The binder covered a largely helical surface of a hydrocarbon binding protein from Bacillaceae, where aromatic and aliphatic side chains lay among charged ones. It was a 71-residue minibinder with two helices joined by a loop. All structures and binding effects here were computed, and would need experiments to confirm them.

Target sequence: MSGYEQWKQTSISAFSDFLFRQELLPNLFGKETPFILYWAGKDLARKYPLATMDDVIAFFEHAGWGNLSLLEEKKDSCEFQLDGSLVAMRFDYSGECTFQLEAGFLAQQFEQQKGYVTEAFEQQKRRTKTVLFTVKWDRKDKS

Starting binder sequence: MSDEELLRILEALIRFLRRILKLIRSEEGGGGVSPRRRRRSERRVRRALRRLRRRWRRARRRIRRRRRRRR

Predicted structure:
Amino acid sequence: MSGYEQWKQTSISAFSDFLFRQELLPNLFGKETPFILYWAGKDLARKYPLATMDDVIAFFEHAGWGNLSLLEEKKDSCEFQLDGSLVAMRFDYSGECTFQLEAGFLAQQFEQQKGYVTEAFEQQKRRTKTVLFTVKWDRKDKS
Amino acid sequence: MSDEELLRILEALIRFLRRILKLIRSEEGGGGVSPRRRRRSERRVRRALRRLRRRWRRARRRIRRRRRRRR
């Protein structure tokens, strides 16, 4: 059993996530925040390596990042949808939001699982309050 | 919050950004991004790092001035 089971089972308010993501980090890092978060997500994934995509989906739920689902898988790319109540609340907020932390985490998990250099991109779908992640790799660039 | 506490927080954040910068520069840690994205990320992280270092210097000067006035 992992040493984090207590943390996974304990709830915090969405306001705590808002304070960190929308107030504290932008105040500290300014406009650079999304760029820092992408790499921070990759670093986090190195600390929490996951064996399967089902494990990644479960991690998103436990981390409070939302419901992640696979939409399509192609030879050199795949697409995921992120949704959920907290994701919707972030779109309801009038300021900018970023999902670069999640994108970097997802890219690094893919790279660790498949062995190819991998990059991920987010597209925010404000009408449906969802995020599309496009994960791309180059079979010529083994990691 | 005291200036001493602020100094400790800024130092931790500077260490964190230095780790991120190392990851961007490492071929092993930086894999999965285009060269253009890597270079842009490095510039952005360096900019944030300069901001934190300026804040750190200001807090340190305030501490030094308070200590001199006590003497």

The first candidate changed the binder's Val33 to Lys and Arg44 to Asn, and was predicted to associate less readily than the start. Val33, in the loop, had touched the target's Tyr38, Trp39 and Glu119, while Arg44, in the second helix, lay against its Glu32 and Phe35. The variant had no reliable placement, and either mutation could have been responsible.

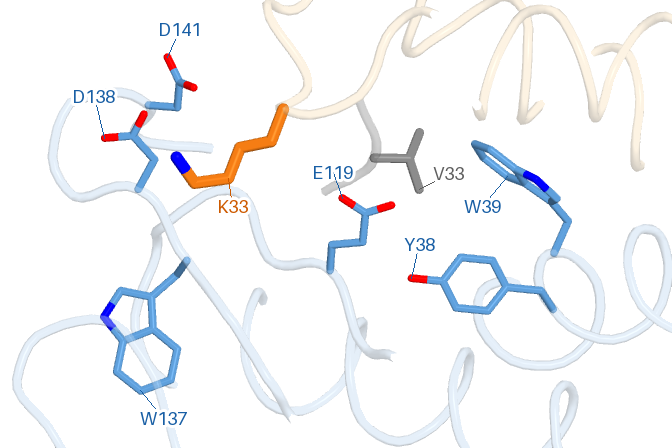
Val33 to Lys, overlaid on the earlier pose, with the old side chain gray, the new one orange, and target Tyr38, Trp39, Glu119, Trp137, Asp138 and Asp141 blue. The close-ups each come from a single predicted structure, whose polar contacts are dashed; only those that persist from model to model count as bonds in the text.

Phe16 to Asn, in the first helix, was computed to be unfavorable. The ring had rested on the target's Phe29, and without it the binding mode became uncertain. A small amide probably suited this greasy patch poorly.

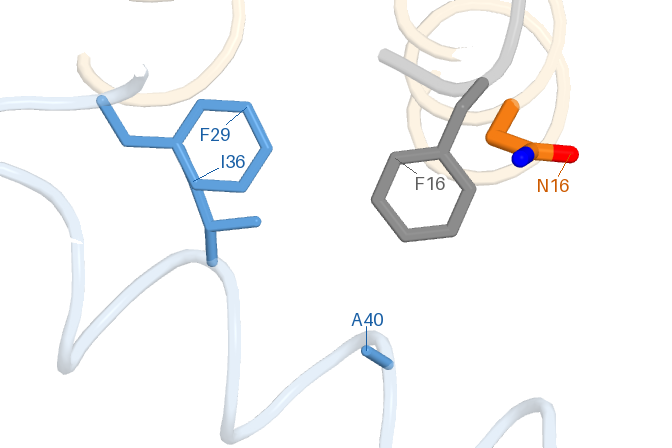
Phe16 to Asn beside target Phe29, Ile36 and Ala40.

Ile20 to His likely lost to the start on predicted binding. This first-helix isoleucine had covered the target's Trp39 and Ala40. No dependable pose emerged, perhaps because a polar ring fitted badly there.

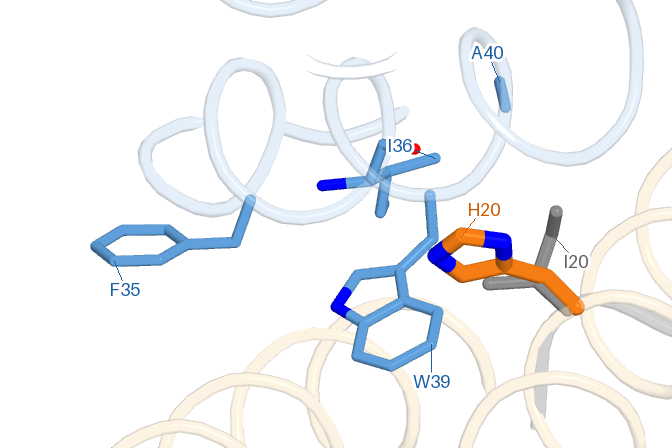
Ile20 to His, overlaid on the earlier pose, with target Phe35, Ile36, Trp39 and Ala40.

A candidate combining Gly31 to Val, Gly32 to Leu and Arg44 to Gln was expected to associate less readily. The loop glycines had only grazed the target, and the variant could not be placed with confidence. Reduced loop flexibility or the loss of arginine's contact with target Glu32 and Phe35 could have explained it.

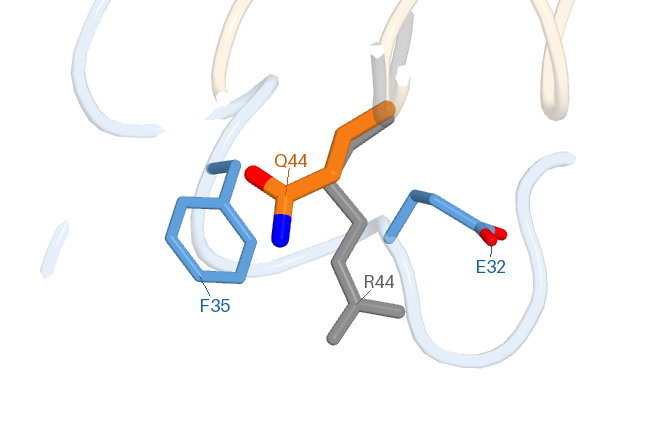
Arg44 to Gln beside target Glu32 and Phe35.

Leu23 to Met was predicted to be strongly favorable, and became the best design so far. From the first helix, leucine had reached only the target's Asp43, whereas methionine also met Trp39, Lys42 and Arg46. Its longer, flexible chain seemed suited to lying along the indole and the hydrocarbon stems of the charged residues. The pose shifted too, bringing binder Ile24 onto target Phe35 and binder Glu27 onto target Trp39, while binder Val33 left its aromatic partners.

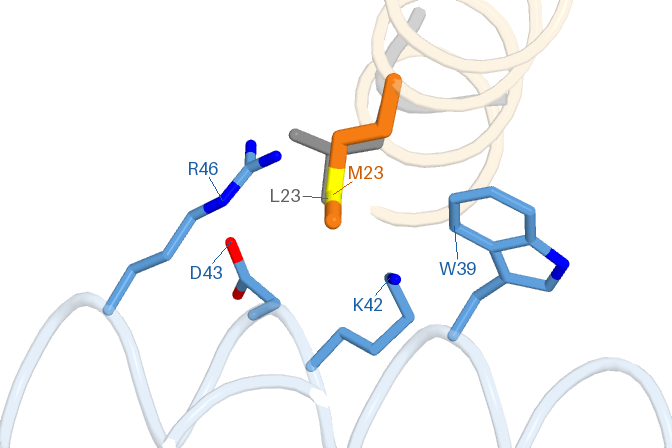
Leu23 to Met among target Trp39, Lys42, Asp43 and Arg46.

Against that design, Ile20 to Phe likely lost heavily on modelled binding. Isoleucine had sat on the target's Trp39, and phenylalanine yielded no convincing complex. With the histidine result, this suggested a space unsuited to rings, whatever their polarity.

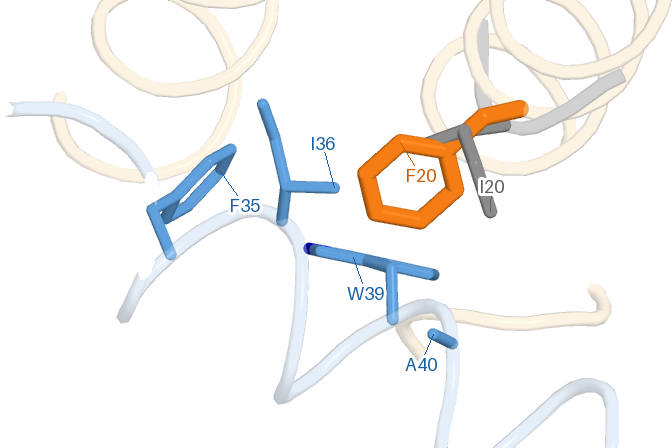
Ile20 to Phe, overlaid on the earlier pose, with target Phe35, Ile36, Trp39 and Ala40.

With Glu27 to Gln and Arg51 to Ile, the binder was predicted to associate far less readily. Glu27 had formed salt bridges with target Lys42 and Arg46, and Arg51, in the second helix, had hydrogen-bonded to the backbone of target Asn27. Neither replacement could reproduce those interactions, but the pose was uncertain and their effects could not be separated.

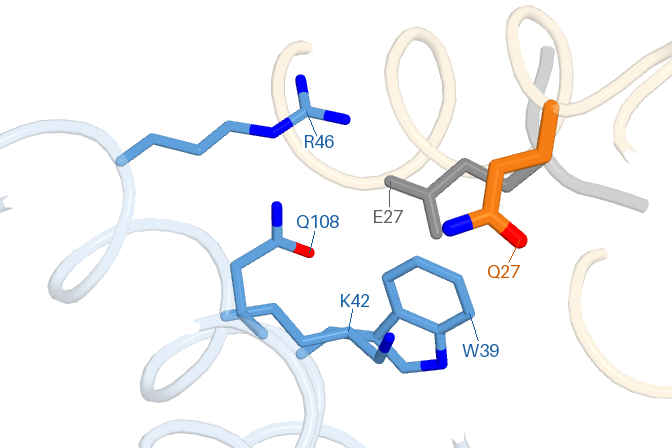
Glu27 to Gln near target Trp39, Lys42, Arg46 and Gln108.

Ala48 to Ile, in the second helix, was computed to be unfavorable. Alanine had touched the target's Phe29, and isoleucine added Glu32 and Ile36. However, the binder's Ile24, Glu28 and Arg47 lost contacts, so the extra bulk may have disturbed the fit elsewhere.

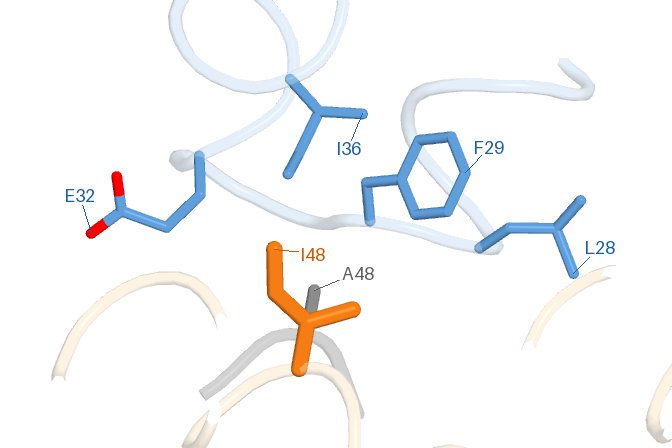
Ala48 to Ile among target Leu28, Phe29, Glu32 and Ile36.

Ser26 to Glu with Gly32 to Lys likely won on predicted binding, and both were kept. Neither original residue had held a steady contact. Glu26, in the first helix, just brushed the target's Arg46, and Lys32 found no regular partner. Charge complementarity may have helped, since binder Arg19 also no longer sat near the like charge of target Lys47, but the contacts explained little.

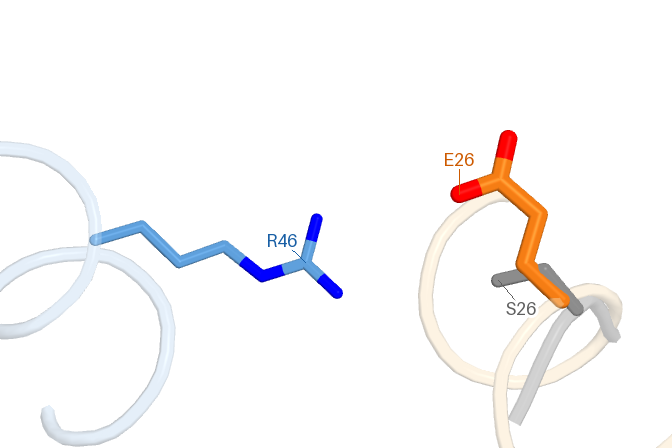
Ser26 to Glu beside target Arg46.

The Phe16 to Leu candidate was expected to associate more readily, and was carried forward. Phenylalanine had by then rested on the target's Ala40, while leucine only skimmed Ala40 and Asp43. The gains came elsewhere, as binder Leu13, Ile20 and Arg55 met target Phe29, Ala40 and Leu28, respectively. A smaller residue that stayed hydrophobic, unlike asparagine, perhaps let its neighbors settle.

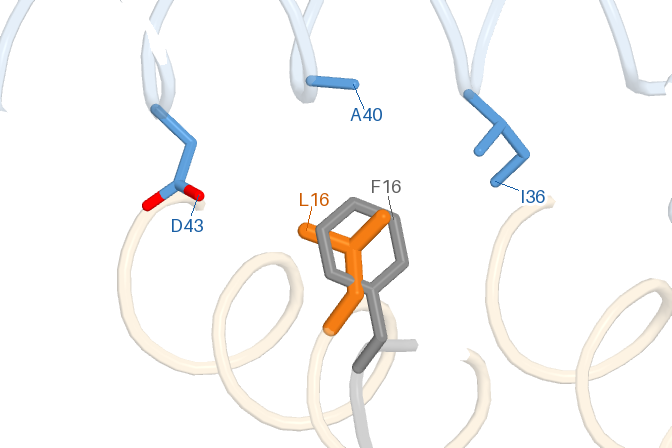
Phe16 to Leu near target Ile36, Ala40 and Asp43.

Ser41 to Asn, Val45 to Ala and Arg55 to Lys, all in the second helix, were together predicted to be strongly unfavorable. Asn41 kept serine's contact with target Phe35, but Ala45 scarcely reached the target's Phe35 and Ile36, which valine had covered. Lys55 stayed on target Leu28 but lacked arginine's hydrogen bonds to target Asn27. Both losses could have contributed.

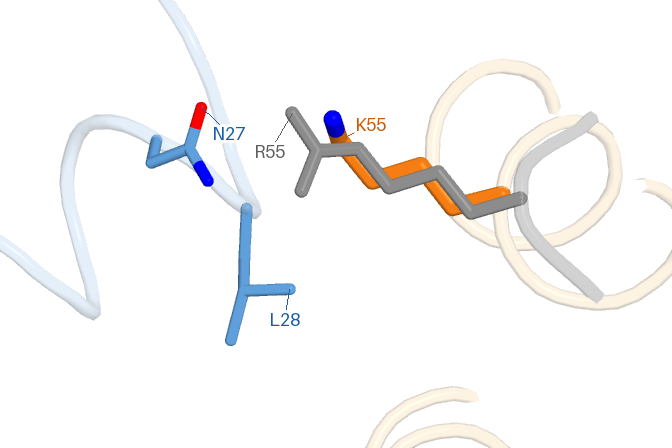
Arg55 to Lys beside target Asn27 and Leu28.

Ser41 to Phe likely lost to the best design so far on computed binding. The ring kept the target's Phe35 and added Trp39, but binder Ile24 and Glu28 came away from those same aromatics, possibly outweighing the gain.

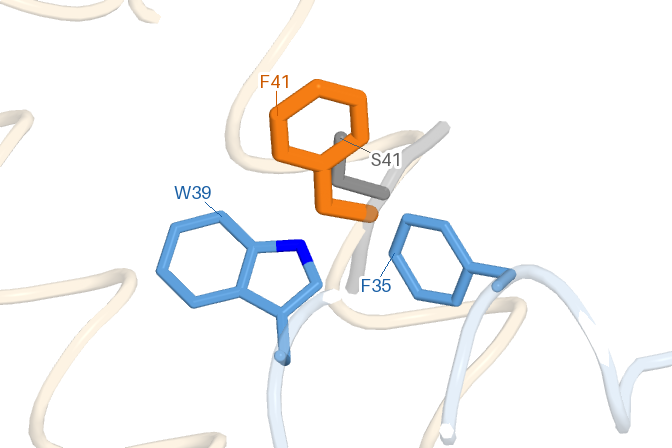
Ser41 to Phe beside target Phe35 and Trp39.

The Ala48 to Val candidate was predicted to associate more readily, and became the best design so far. Valine added the target's Glu32 to alanine's contacts with Phe29 and Ile36, and binder Leu16 settled on target Asp43, although some other first-helix contacts loosened. Isoleucine had reached the same residues in an earlier background, so valine's advantage plausibly lay in its smaller size.

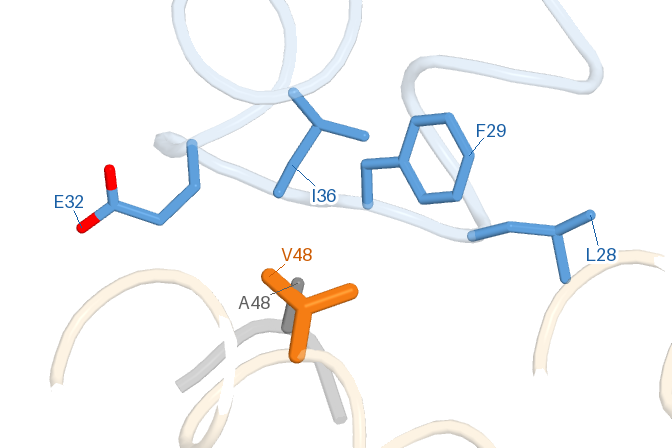
Ala48 to Val among target Leu28, Phe29, Glu32 and Ile36.

Ser41 to Phe, tried on this new background, was computed to be unfavorable. It again extended the contact from target Phe35 to Trp39. This time binder Glu27 lost its salt bridge to target Arg46, which may have been part of the cost.

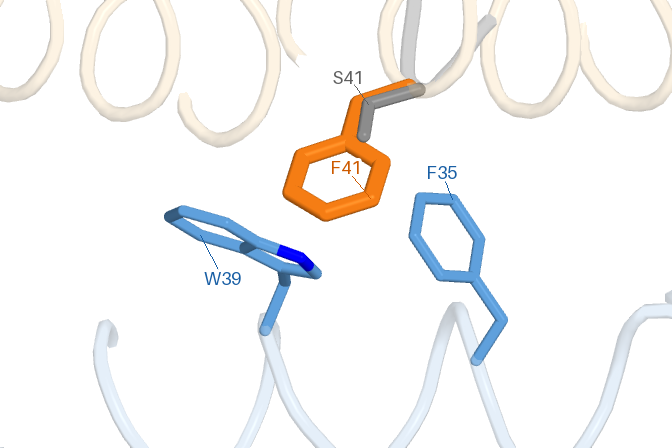
Ser41 to Phe with target Phe35 and Trp39.

Leu6 to Tyr, Arg38 to Ala and Ser41 to Phe together likely won on predicted binding, and all were retained. Leu6 had made no steady contact, but Tyr6 lay on the target's Leu28. Further along the first helix, Ile9, Leu10 and Leu13 gained target Leu24, Leu28 and Leu25, respectively. Position 38, in the second helix, had no regular partner before or after, and Phe41 again spanned target Phe35 and Trp39. Since Phe41 alone had lost, the gain apparently required one or both companions, with tyrosine offering the more visible explanation.

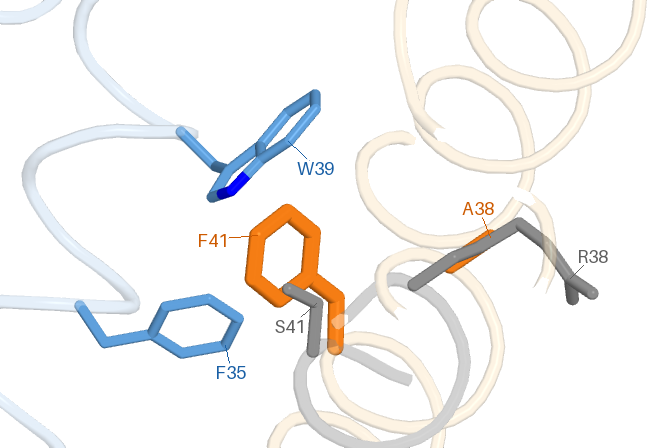
Ser41 to Phe and Arg38 to Ala with target Phe35 and Trp39.

The Arg44 to Phe candidate was expected to associate far less readily. Phenylalanine kept contact with the target's Phe35 but gave up both packing and a salt bridge with its Glu32. Binder Arg51 picked up that glutamate, seemingly without compensating. A need for positive charge here also fitted the earlier candidates carrying Asn44 or Gln44.

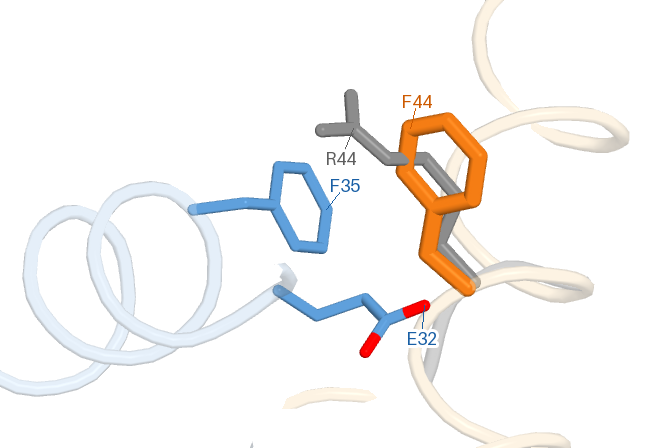
Arg44 to Phe beside target Glu32 and Phe35.

Ile9 to Tyr, Leu17 to Tyr and Met23 to Tyr were jointly predicted to be very unfavorable. Ile9 had touched target Leu24, Leu17 target Ile36, and Met23 the target patch from Trp39 to Arg46. No trustworthy pose remained. The rings may have crowded the first helix's binding face, though none could be singled out.

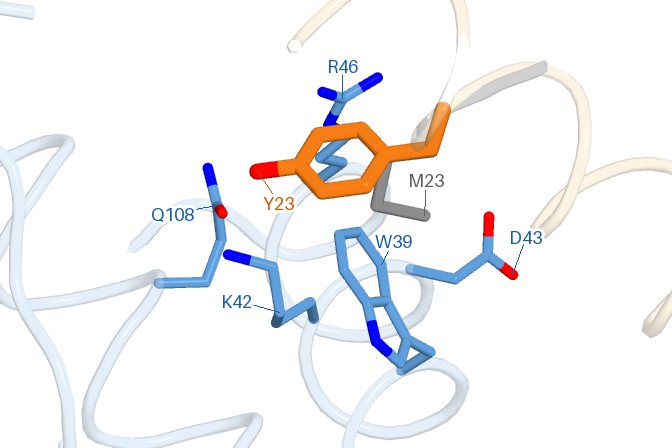
Met23 to Tyr, overlaid on the earlier pose, with target Trp39, Lys42, Asp43, Arg46 and Gln108.

Arg55 to Lys alone likely tied on modelled binding, and was not adopted. Lysine stayed against target Leu28, while the hydrogen bonds to target Asn27 disappeared and binder Tyr6 left Leu28. Those bonds therefore looked dispensable, which pointed to Ala45 or Asn41 in the earlier loss involving Lys55, although the backgrounds differed.

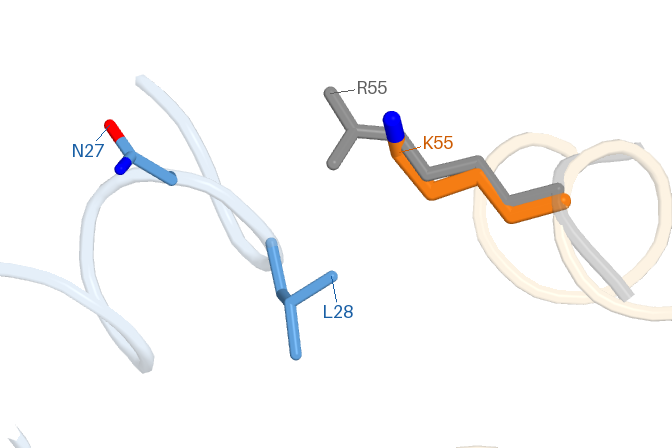
Arg55 to Lys with target Asn27 and Leu28.

The best design overall carried Leu6 to Tyr, Phe16 to Leu, Leu23 to Met, Ser26 to Glu, Gly32 to Lys, Arg38 to Ala, Ser41 to Phe and Ala48 to Val. It was predicted to bind far better than the start, with a confidently modelled interface.

Final binder sequence: MSDEEYLRILEALIRLLRRILKMIREEEGGGKVSPRRARRFERRVRRVLRRLRRRWRRARRRIRRRRRRRR

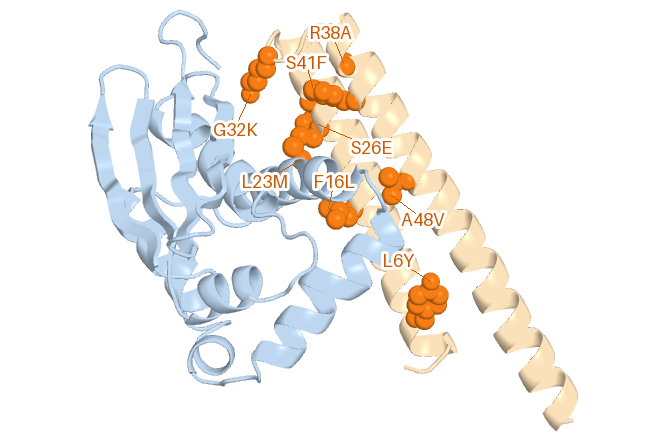
The whole final complex, with the target pale blue, the binder pale orange and side chains that differ from the start as orange spheres.

The predictions favored a mostly aliphatic binder face over the target's Phe29, Phe35, Ile36, Trp39 and Ala40. This meant leucine at 13, 16 and 17, isoleucine at 20, valine at 45 and 48, and especially a flexible methionine at 23. Tyr6, Ile9 and Leu10 extended that face onto the target's Leu24 and Leu28.

Around this core they favored complementary charges, most clearly binder Arg44 against target Glu32. In the final model, binder Glu26, Glu27 and Lys32 also paired with target Arg46, Lys42 and Glu111, respectively, though none was tested alone. Position 55 accepted arginine or lysine. The predictions argued against a small polar residue at 16, rings at 20, isoleucine's extra bulk at 48, an uncharged residue at 44, and phenylalanine introduced by itself at 41.